# Mutating a minibinder against a DUF4625 domain-containing protein

The target, a DUF4625 domain-containing protein from Bacteroidota: MKKLLLFIFVLGAVNMACTDRDDDPTAVNIRIKNSSTIQFDEVVVGDEEHLYEDLAQDSFSEYKEYEMAYRYAYIRITSGEESFVLQPIDFVGEEELPFGLYTYDLNLTEEGEVTLEFVID

The starting binder, 93 residues long: NPVFSEEELEEMFNELLNALRNPRYNRTYRIIRRLKKEASREDLERFLEFVREYLEEFEREAAREEISEEEILVYMIMRRIYERFMEIIERAQ

The two are predicted to dock like this:
């Protein structure tokens, strides 16, 4: 009985680890977390080539593949008629991300400034 | 040993300035990446001469006229690029 339960648990863990090609580290994969108190209708990362939609408070987006990305990025958040921006100013000081899975964890200050906490998943 | 001609470096500078003025952040990062990975110290020094000329001209114009907030942002970013590449050059000493 204990042997069978352990075997089932190990098989379950292996199956979960092997089921999603979007989780494979063949590229830079980035998702968004909305840690703010508002709905994000749209989140644009960079040059609008990476658009995330309909992110409720405390939710995660799907991963999207990036050819090239950094710990920091240009971010535009749209919520209703409001727009909030994170504008990079240091393009040289950042290092390109290796292949992997990452989260841009986004929040807003009381003044409406976007904050980004970079998470390695 | 130089990797880029002066014409190539000037073109990269003009592309960078255009990418900052008509915000194309992926293109900005690609230009910076190419400089960081491929440019020799001599290439960086020559590239930074174009940047310094831009910064000095901006500063002269700003002393005489009002400059848009968008152009001030481009100037601030370009000044930061200059400072960072100067740090890289100095560290390679």
């Amino acid at each position: 009985m204990k042997k069978l339960l352990l075997f089932i648990f190990v098989l379950g863990a292996v199956n979960m680890a092997c089921t999603d090609r979007d989780d494979d580290p063949t590229a830079v994969n980035i998702r968004i977390k909305n840690s703010s108190t508002i709905q994000f209708d749209e989140v644009v990362v960079g040059d609008e080539e990476h658009l995330y939609e309909d992110l409720a408070q405390d939710s995660f987006s799907e991963y999207k593949e990036y050819e090239m990305a950094y710990r920091y990025a240009y971010i535009r958040i749209t919520s209703g008629e409001e727009s909030f921006v994170l504008q990079p100013i240091d393009f040289v000081g950042e290092e390109e991300l290796p292949f992997g899975l990452y989260t841009y964890d986004l929040n807003l200050t009381e003044e409406g400034e976007v904050t980004l906490e970079f998470v390695i998943d | 040993n130089p990797v880029f001609s002066e014409e190539e470096l000037e073109e990269m500078f003009n592309e960078l300035l255009n990418a900052l003025r008509n915000p194309r952040y992926n293109r900005t990062y690609r230009i910076i990446r190419r400089l960081k990975k491929e440019a020799s110290r001599e290439d960086l020094e020559r590239f930074l001469e174009f940047v310094r000329e831009y910064l000095e001209e901006f500063e002269r114009e700003a002393a005489r006229e009002e400059i848009s907030e968008e152009e001030i942002l481009v100037y601030m970013i370009m000044r930061r690029i200059y400072e960072r590449f100067m740090e890289i050059i100095e560290r390679a000493q």

The site combines exposed hydrophobic side chains, notably target I89, F91 and V92, with acidic ones, including target D47, D90 and E96. The binder meets it with helices 2 and 4. Its I32, I77, I81 and F85 cover the hydrophobic patch, Y25 and N26 reach target D47, and several arginines pair with acids.

All structures and binding effects here are predictions, and none of these binders has been made or assayed. Each round mutates the baseline, the best design so far. Residues belong to the binder unless marked as the target's.

## Round 1: I77->M + R80->E

With I77->M + R80->E, predicted affinity decreases. In helix 4, M77 still lies against target I89 and F91, but E80 replaces a salt bridge to target D90 with two neighboring negative charges. Repulsion is a plausible cause, although the methionine may contribute.

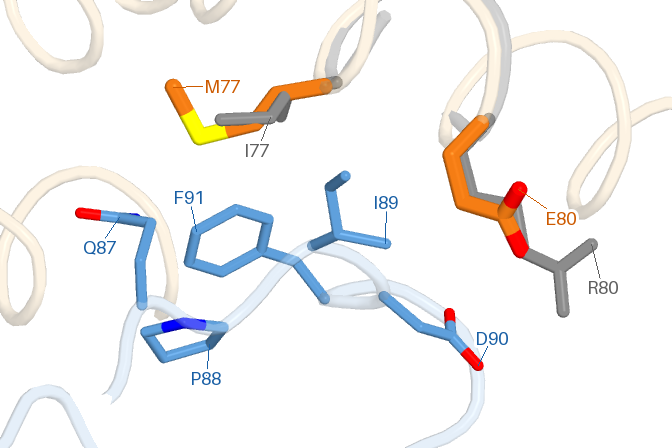
I77->M + R80->E near target I89, D90 and F91, with old side chains gray, new ones orange and target residues blue. In every panel, a dashed line is a polar contact in that particular model; the description keeps to bonds found in a majority of the models.

## Round 2: L73->N

L73->N gives a poorer predicted binder. The helix 4 leucine rests on target Q87, which the polar asparagine only grazes. Nonpolar bulk probably helps cover this part of the site.

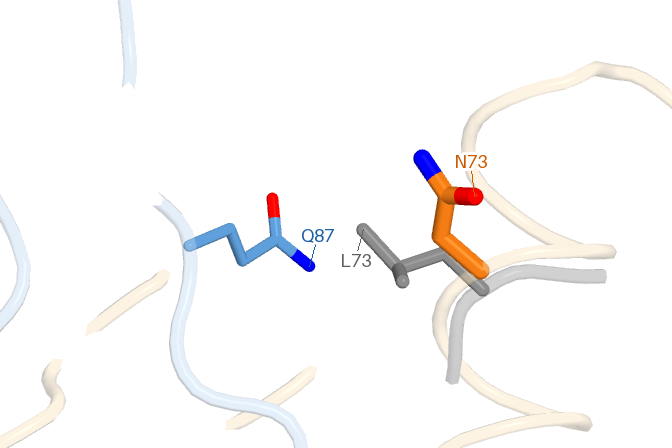
L73->N beside target Q87.

## Round 3: I32->L

After I32->L, the design is far less likely to bind, by the model. I32 in helix 2 fits against target F91 and V92, whereas the variant cannot be placed reliably. The two side chains are isomers, so branching may matter here.

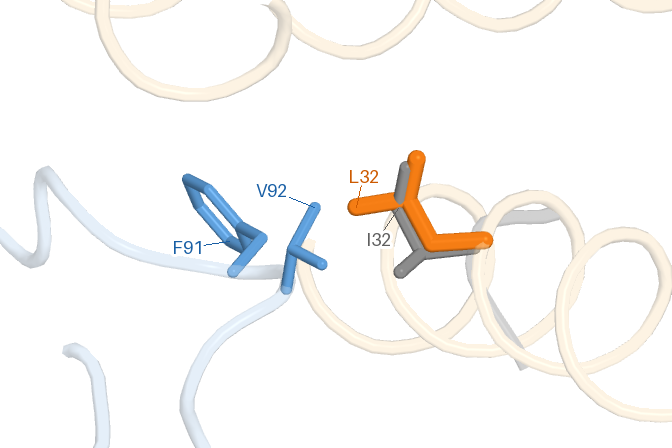
I32->L overlaid on the earlier pose, with target F91 and V92.

## Round 4: Y29->K

With Y29->K, predicted affinity increases. The lysine in helix 2 keeps the tyrosine's contacts with target M68, Y70 and F91, and K36 gains one with target V92. Lysine may suit this position because its hydrocarbon stem can pack while its charge complements an acidic surface. This variant becomes the baseline.

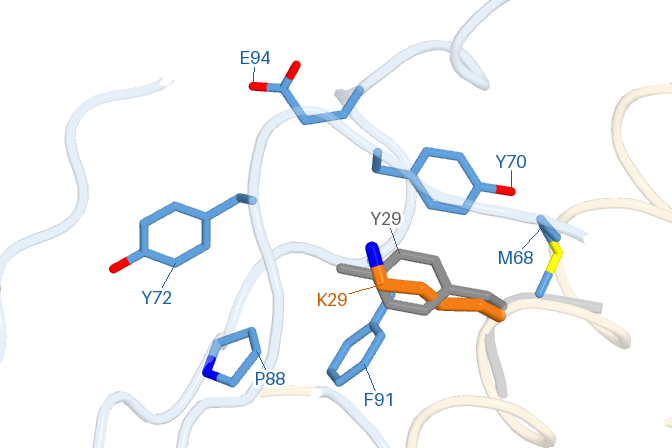
Y29->K among target M68, Y70, F91 and E94.

## Round 5: Y25->F + K29->Y

Y25->F + K29->Y makes a poorer predicted binder. F25 still touches target Y74, Q87 and F91, but lacks the hydroxyl to hydrogen-bond with that glutamine. Y29 loses contact with target M68. Undoing the previous gain could explain the decline, so the hydroxyl's value remains uncertain.

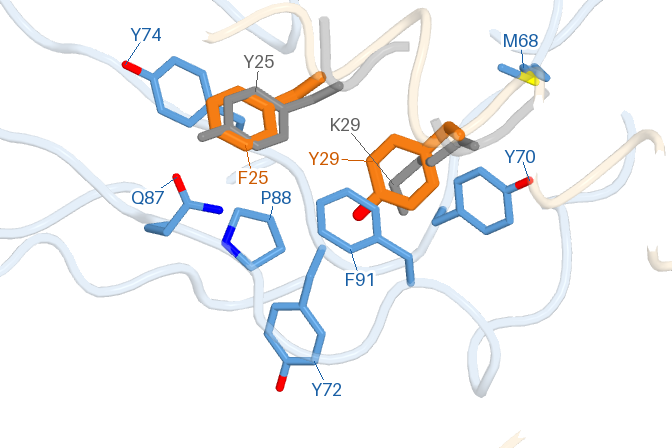
Y25->F + K29->Y with target M68, Y70, Y74, Q87 and F91.

## Round 6: P23->Q + T28->V

The P23->Q + T28->V variant is more likely to bind, by the model. In helix 2, valine replaces threonine's hydroxyl with a methyl, plausibly a better neighbor for target F91. Loop residue Q23 only brushes target G46, D47 and Y74. N26 gains a hydrogen bond to target D47 as Y25 loses its backbone bond there. Neither mutation can be credited alone, and both enter the baseline.

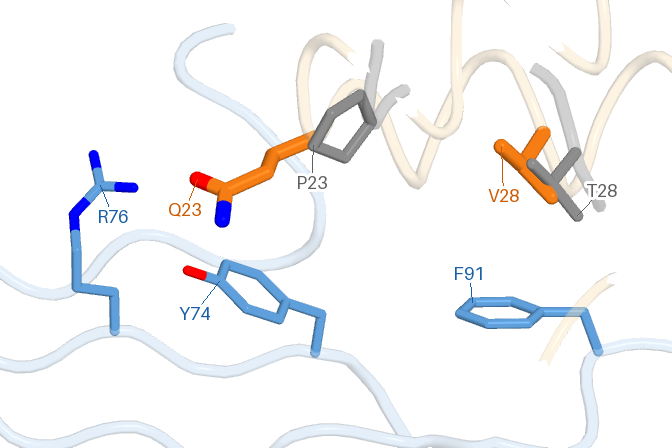
P23->Q + T28->V with target Y74, R76 and F91.

## Round 7: P2->S + R80->Q

P2->S + R80->Q leaves predicted affinity about the same, and the baseline stands. Loop position 2 has no lasting target contact, and Q80 lies on target I89 and D90 as arginine does. R80 forms no salt bridge in this baseline, which may explain why a neutral replacement is tolerated.

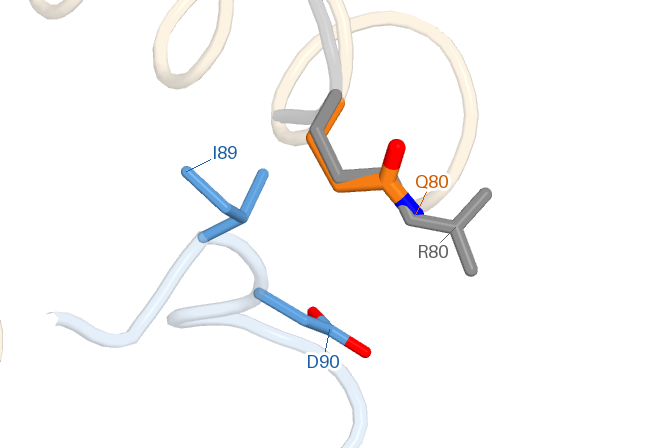
R80->Q beside target I89 and D90.

## Round 8: I32->V + F85->Y

Predicted affinity decreases sharply with I32->V + F85->Y. Both positions still touch target V92, yet K36 loses its hydrogen bond to that residue's backbone, K37 its salt bridge to target E96, and N26 its contact with target G46. Altered packing around the target valine may unsettle helix 2.

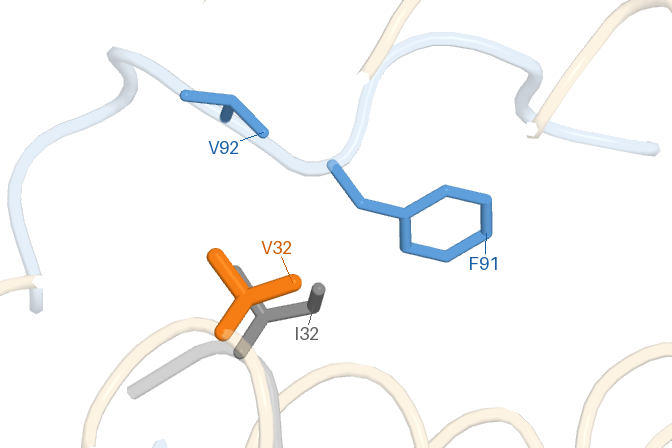
I32->V beside target F91 and V92.

## Round 9: F85->Y

F85->Y alone yields a poorer predicted binder. The helix 4 ring stays against target V92, but its added hydroxyl may be ill suited to a nonpolar setting. The decline is smaller than in round 8, suggesting that I32->V adds a cost there.

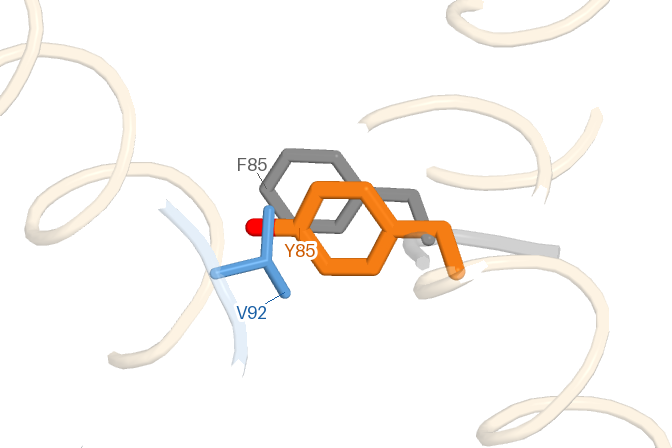
F85->Y beside target V92.

## Round 10: R24->D + L48->V

R24->D + L48->V makes the design much less likely to bind, by the model. Loop residue R24 skims target D47, while D24 has no stable contact, nor does either residue at position 48 in helix 3. The binder shifts, and Y25 loses its packing with target Y74 and hydrogen bond to target Q87. An acid near an acidic loop, or changed packing within the binder, could be responsible.

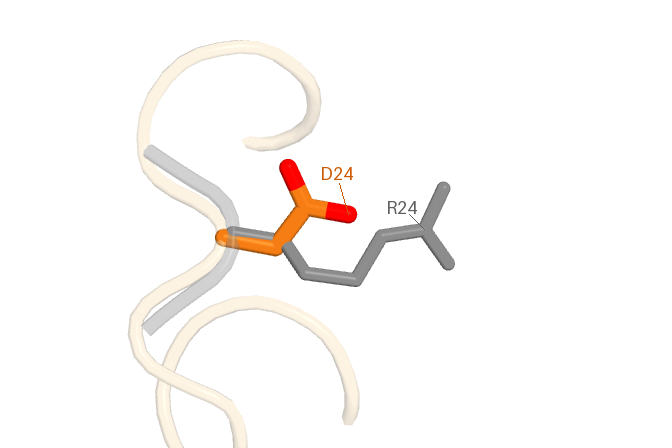
R24->D, with the old binder overlaid on the new pose and no target residue close enough to draw.

## Round 11: N26->K + R27->Y

N26->K + R27->Y produces a far poorer predicted binder, with no dependable placement on the target. In the baseline, N26 in helix 2 hydrogen-bonds to target D47, H50 and the V45 backbone, while R27 hardly reaches target D47. Losing the compact asparagine's network seems the likelier cause, though the pair is not separated.

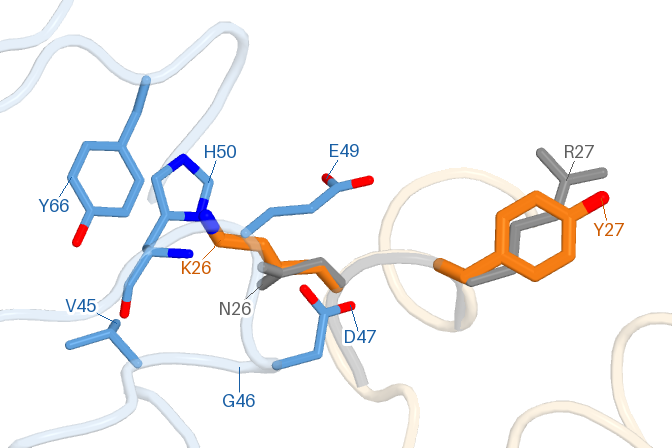
N26->K + R27->Y overlaid on the earlier pose, near target V45, G46, D47 and H50.

## Round 12: Y25->M

With Y25->M, predicted affinity decreases greatly. Methionine retains contacts with target Y74, Q87 and F91, but loses the hydrogen bond to target Q87 and both the packing and backbone bond with target G46. This end of helix 2 is probably less firmly anchored as a result.

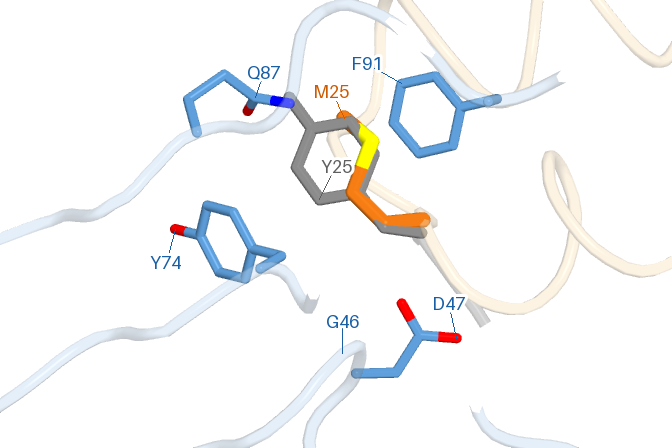
Y25->M among target G46, Y74, Q87 and F91.

## Round 13: S40->T + I81->M

The S40->T + I81->M variant is about as likely to bind, by the model, and is not carried forward. Loop position 40 makes no persistent target contact, and M81 in helix 4 touches target V92 as isoleucine does. That contact appears to accept another nonpolar shape.

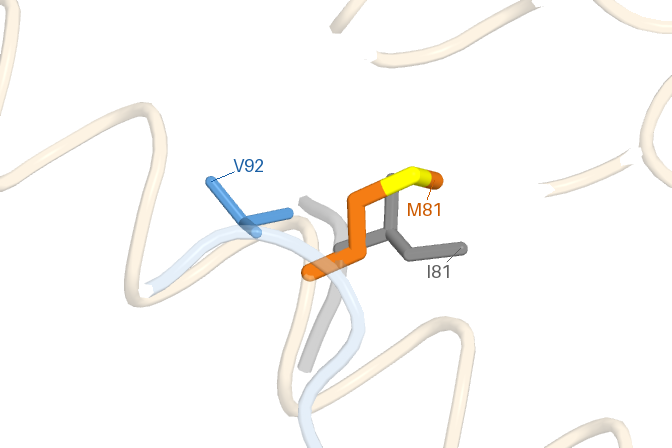
I81->M beside target V92.

## Round 14: I32->V + F85->W

I32->V + F85->W gives a poorer predicted binder. Both residues remain against target V92, and K36 gains contact with it, so the contacts do not explain the decline. A larger ring at 85 apparently fails to make up for a smaller side chain at 32.

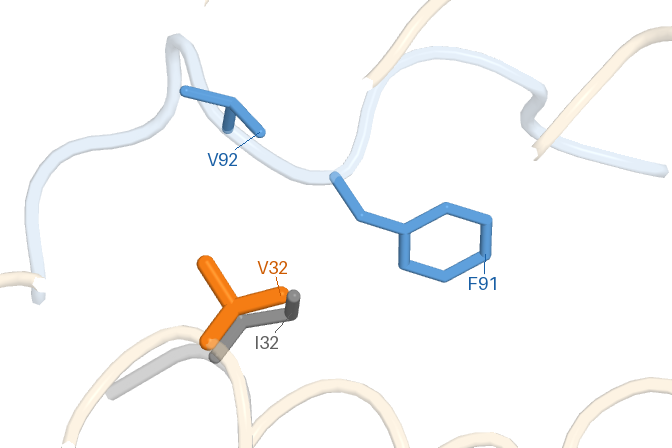
I32->V with target F91 and V92.

## Round 15: P2->S + Y25->M

Predicted affinity increases with P2->S + Y25->M. M25 gives up the contacts with target Q87 but, unlike in round 12, keeps the packing and backbone hydrogen bond with target G46. In helix 4, I77 gains target Q87 and I81 gains target F91, while R80 and R84 lose some packing.

S2, like P2, has no regular target contact, so it is unclear why the pair succeeds where Y25->M alone does not. The two mutations enter the baseline together.

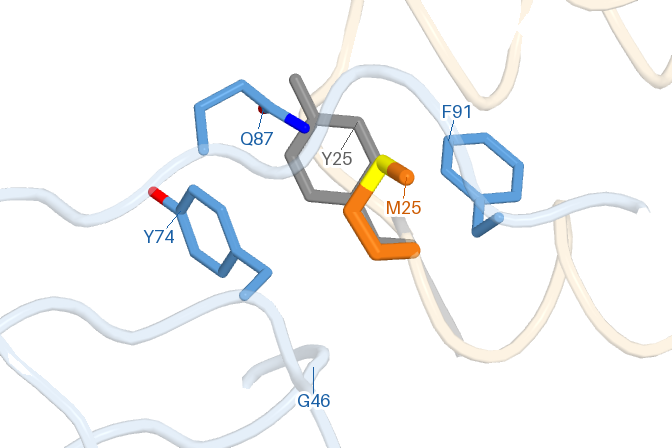
Y25->M with target G46, Y74, Q87 and F91.

## Round 16: Q23->M + I77->M

After Q23->M + I77->M, the design is far less likely to bind, by the model. M23 keeps target Y74 and adds target Q87, M77 keeps target Q87, I89 and F91, and K29 loses target M68. These modest changes hardly explain so large a decline. I77->M also appears in round 1, which casts suspicion on it without isolating it.

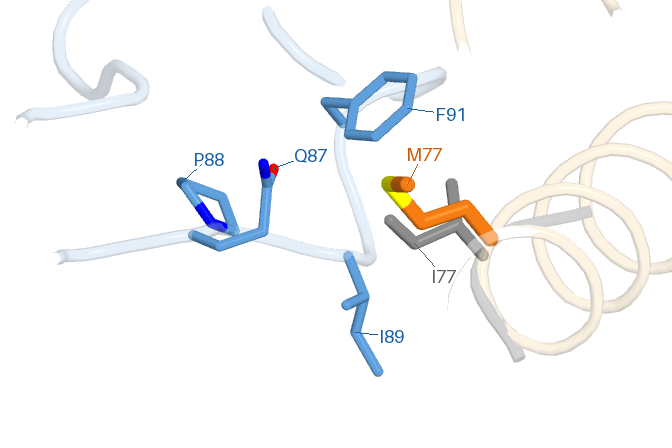
I77->M near target Q87, I89 and F91.

## Round 17: I77->Q + R80->H

I77->Q + R80->H makes a much poorer predicted binder, for which no reliable complex emerges. Glutamine puts a polar amide where I77 covers target Q87, I89 and F91. Histidine, shorter than arginine and mostly neutral, is unlikely to preserve this baseline's salt bridge to target D90. Either could loosen helix 4's hold.

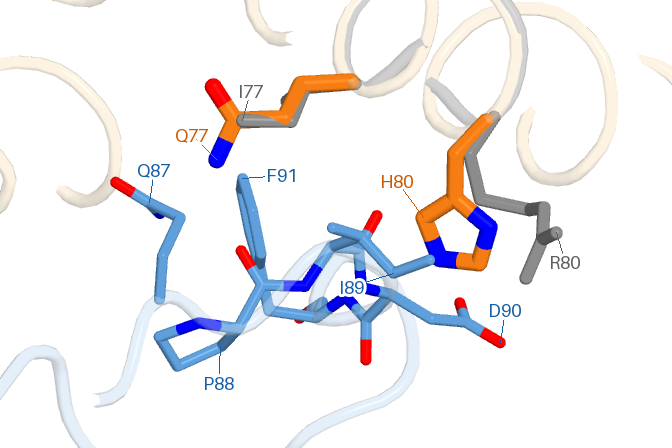
I77->Q + R80->H overlaid on the earlier pose, with target Q87, I89, D90 and F91.

## Round 18: N26->D + R84->T

With N26->D + R84->T, predicted affinity decreases steeply. D26 loses the hydrogen bond to target H50 and brings negative charge close to target D47 and E49. T84 in helix 4 still touches target V92 but loses the salt bridge to target D90. K29 also loses its bonds to target Y72 and E94. Both mutations make the binder more negative, probably a liability at this acidic site.

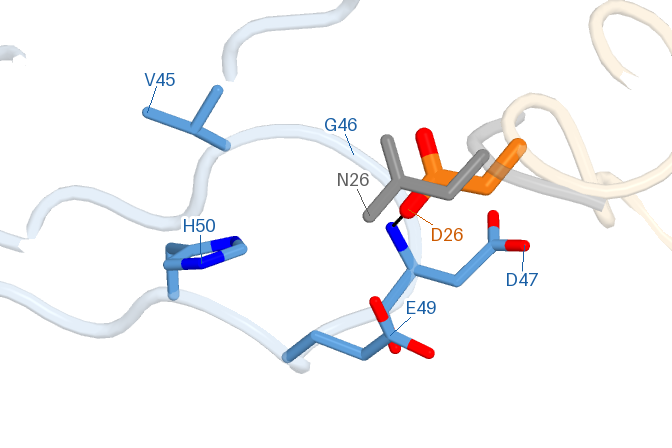
N26->D near target G46, D47, E49 and H50.

## Round 19: M25->H

M25->H leaves the design much less likely to bind, by the model. Histidine keeps target Y74 and F91 and hydrogen-bonds to target Q87, but its backbone bond moves from target G46 to target D47. N26 loses target G46 and H50, and K29 its bond to target Y72. The new hydrogen bond seemingly cannot repay these disruptions.

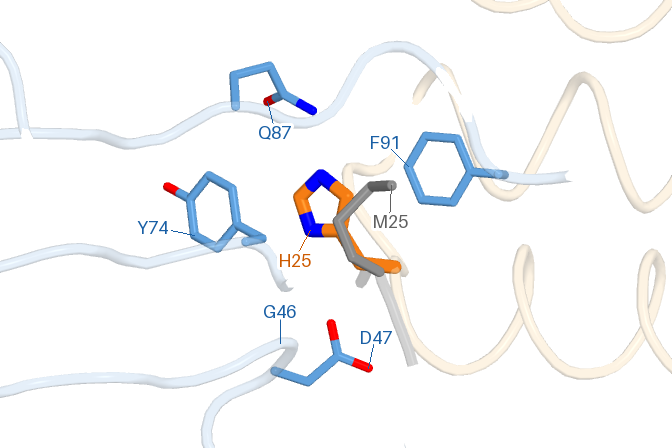
M25->H among target G46, D47, Y74, Q87 and F91.

## The final design: P2->S + P23->Q + Y25->M + T28->V + Y29->K

The baseline from round 15 is the best overall, and a far better predicted binder than the start, with a confidently modelled interface.

Its sequence: NSVFSEEELEEMFNELLNALRNQRMNRVKRIIRRLKKEASREDLERFLEFVREYLEEFEREAAREEISEEEILVYMIMRRIYERFMEIIERAQ

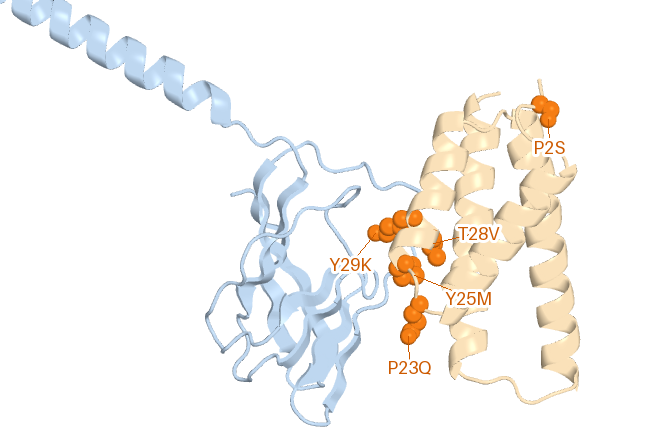
The final complex, with the target pale blue, the binder pale orange and side chains that differ from the start as orange spheres.

## What this target wants from a binder

The predictions favor closely fitted nonpolar side chains over target I89, F91 and V92, supplied here by V28, I32, I77, I81 and F85, with L73 alongside on target Q87. Shape appears to count: isoleucine fares best at 32 and phenylalanine at 85. In paired mutations, position 77 seems to prefer isoleucine, while 81 tolerates methionine.

At the target's G46 and D47 loop, the predictions favor a small neutral hydrogen-bonding residue, N26. Position 25 should cover target Y74 and F91 while keeping its backbone bond to target G46. Tyrosine can do this, and methionine does so only in the company of S2.

Positive charge suits the surrounding acids. In the final model K29 pairs with target E94, R33 with target E67 and E96, K37 with target E96, and R80 and R84 with target D90, while K36 hydrogen-bonds to the target backbone. Position 80 also appears to accept glutamine. The predictions argue against acids facing target D47 or D90, polar replacements at 73, 77 or 85, and mutations that pull positions 25 and 26 away from target G46.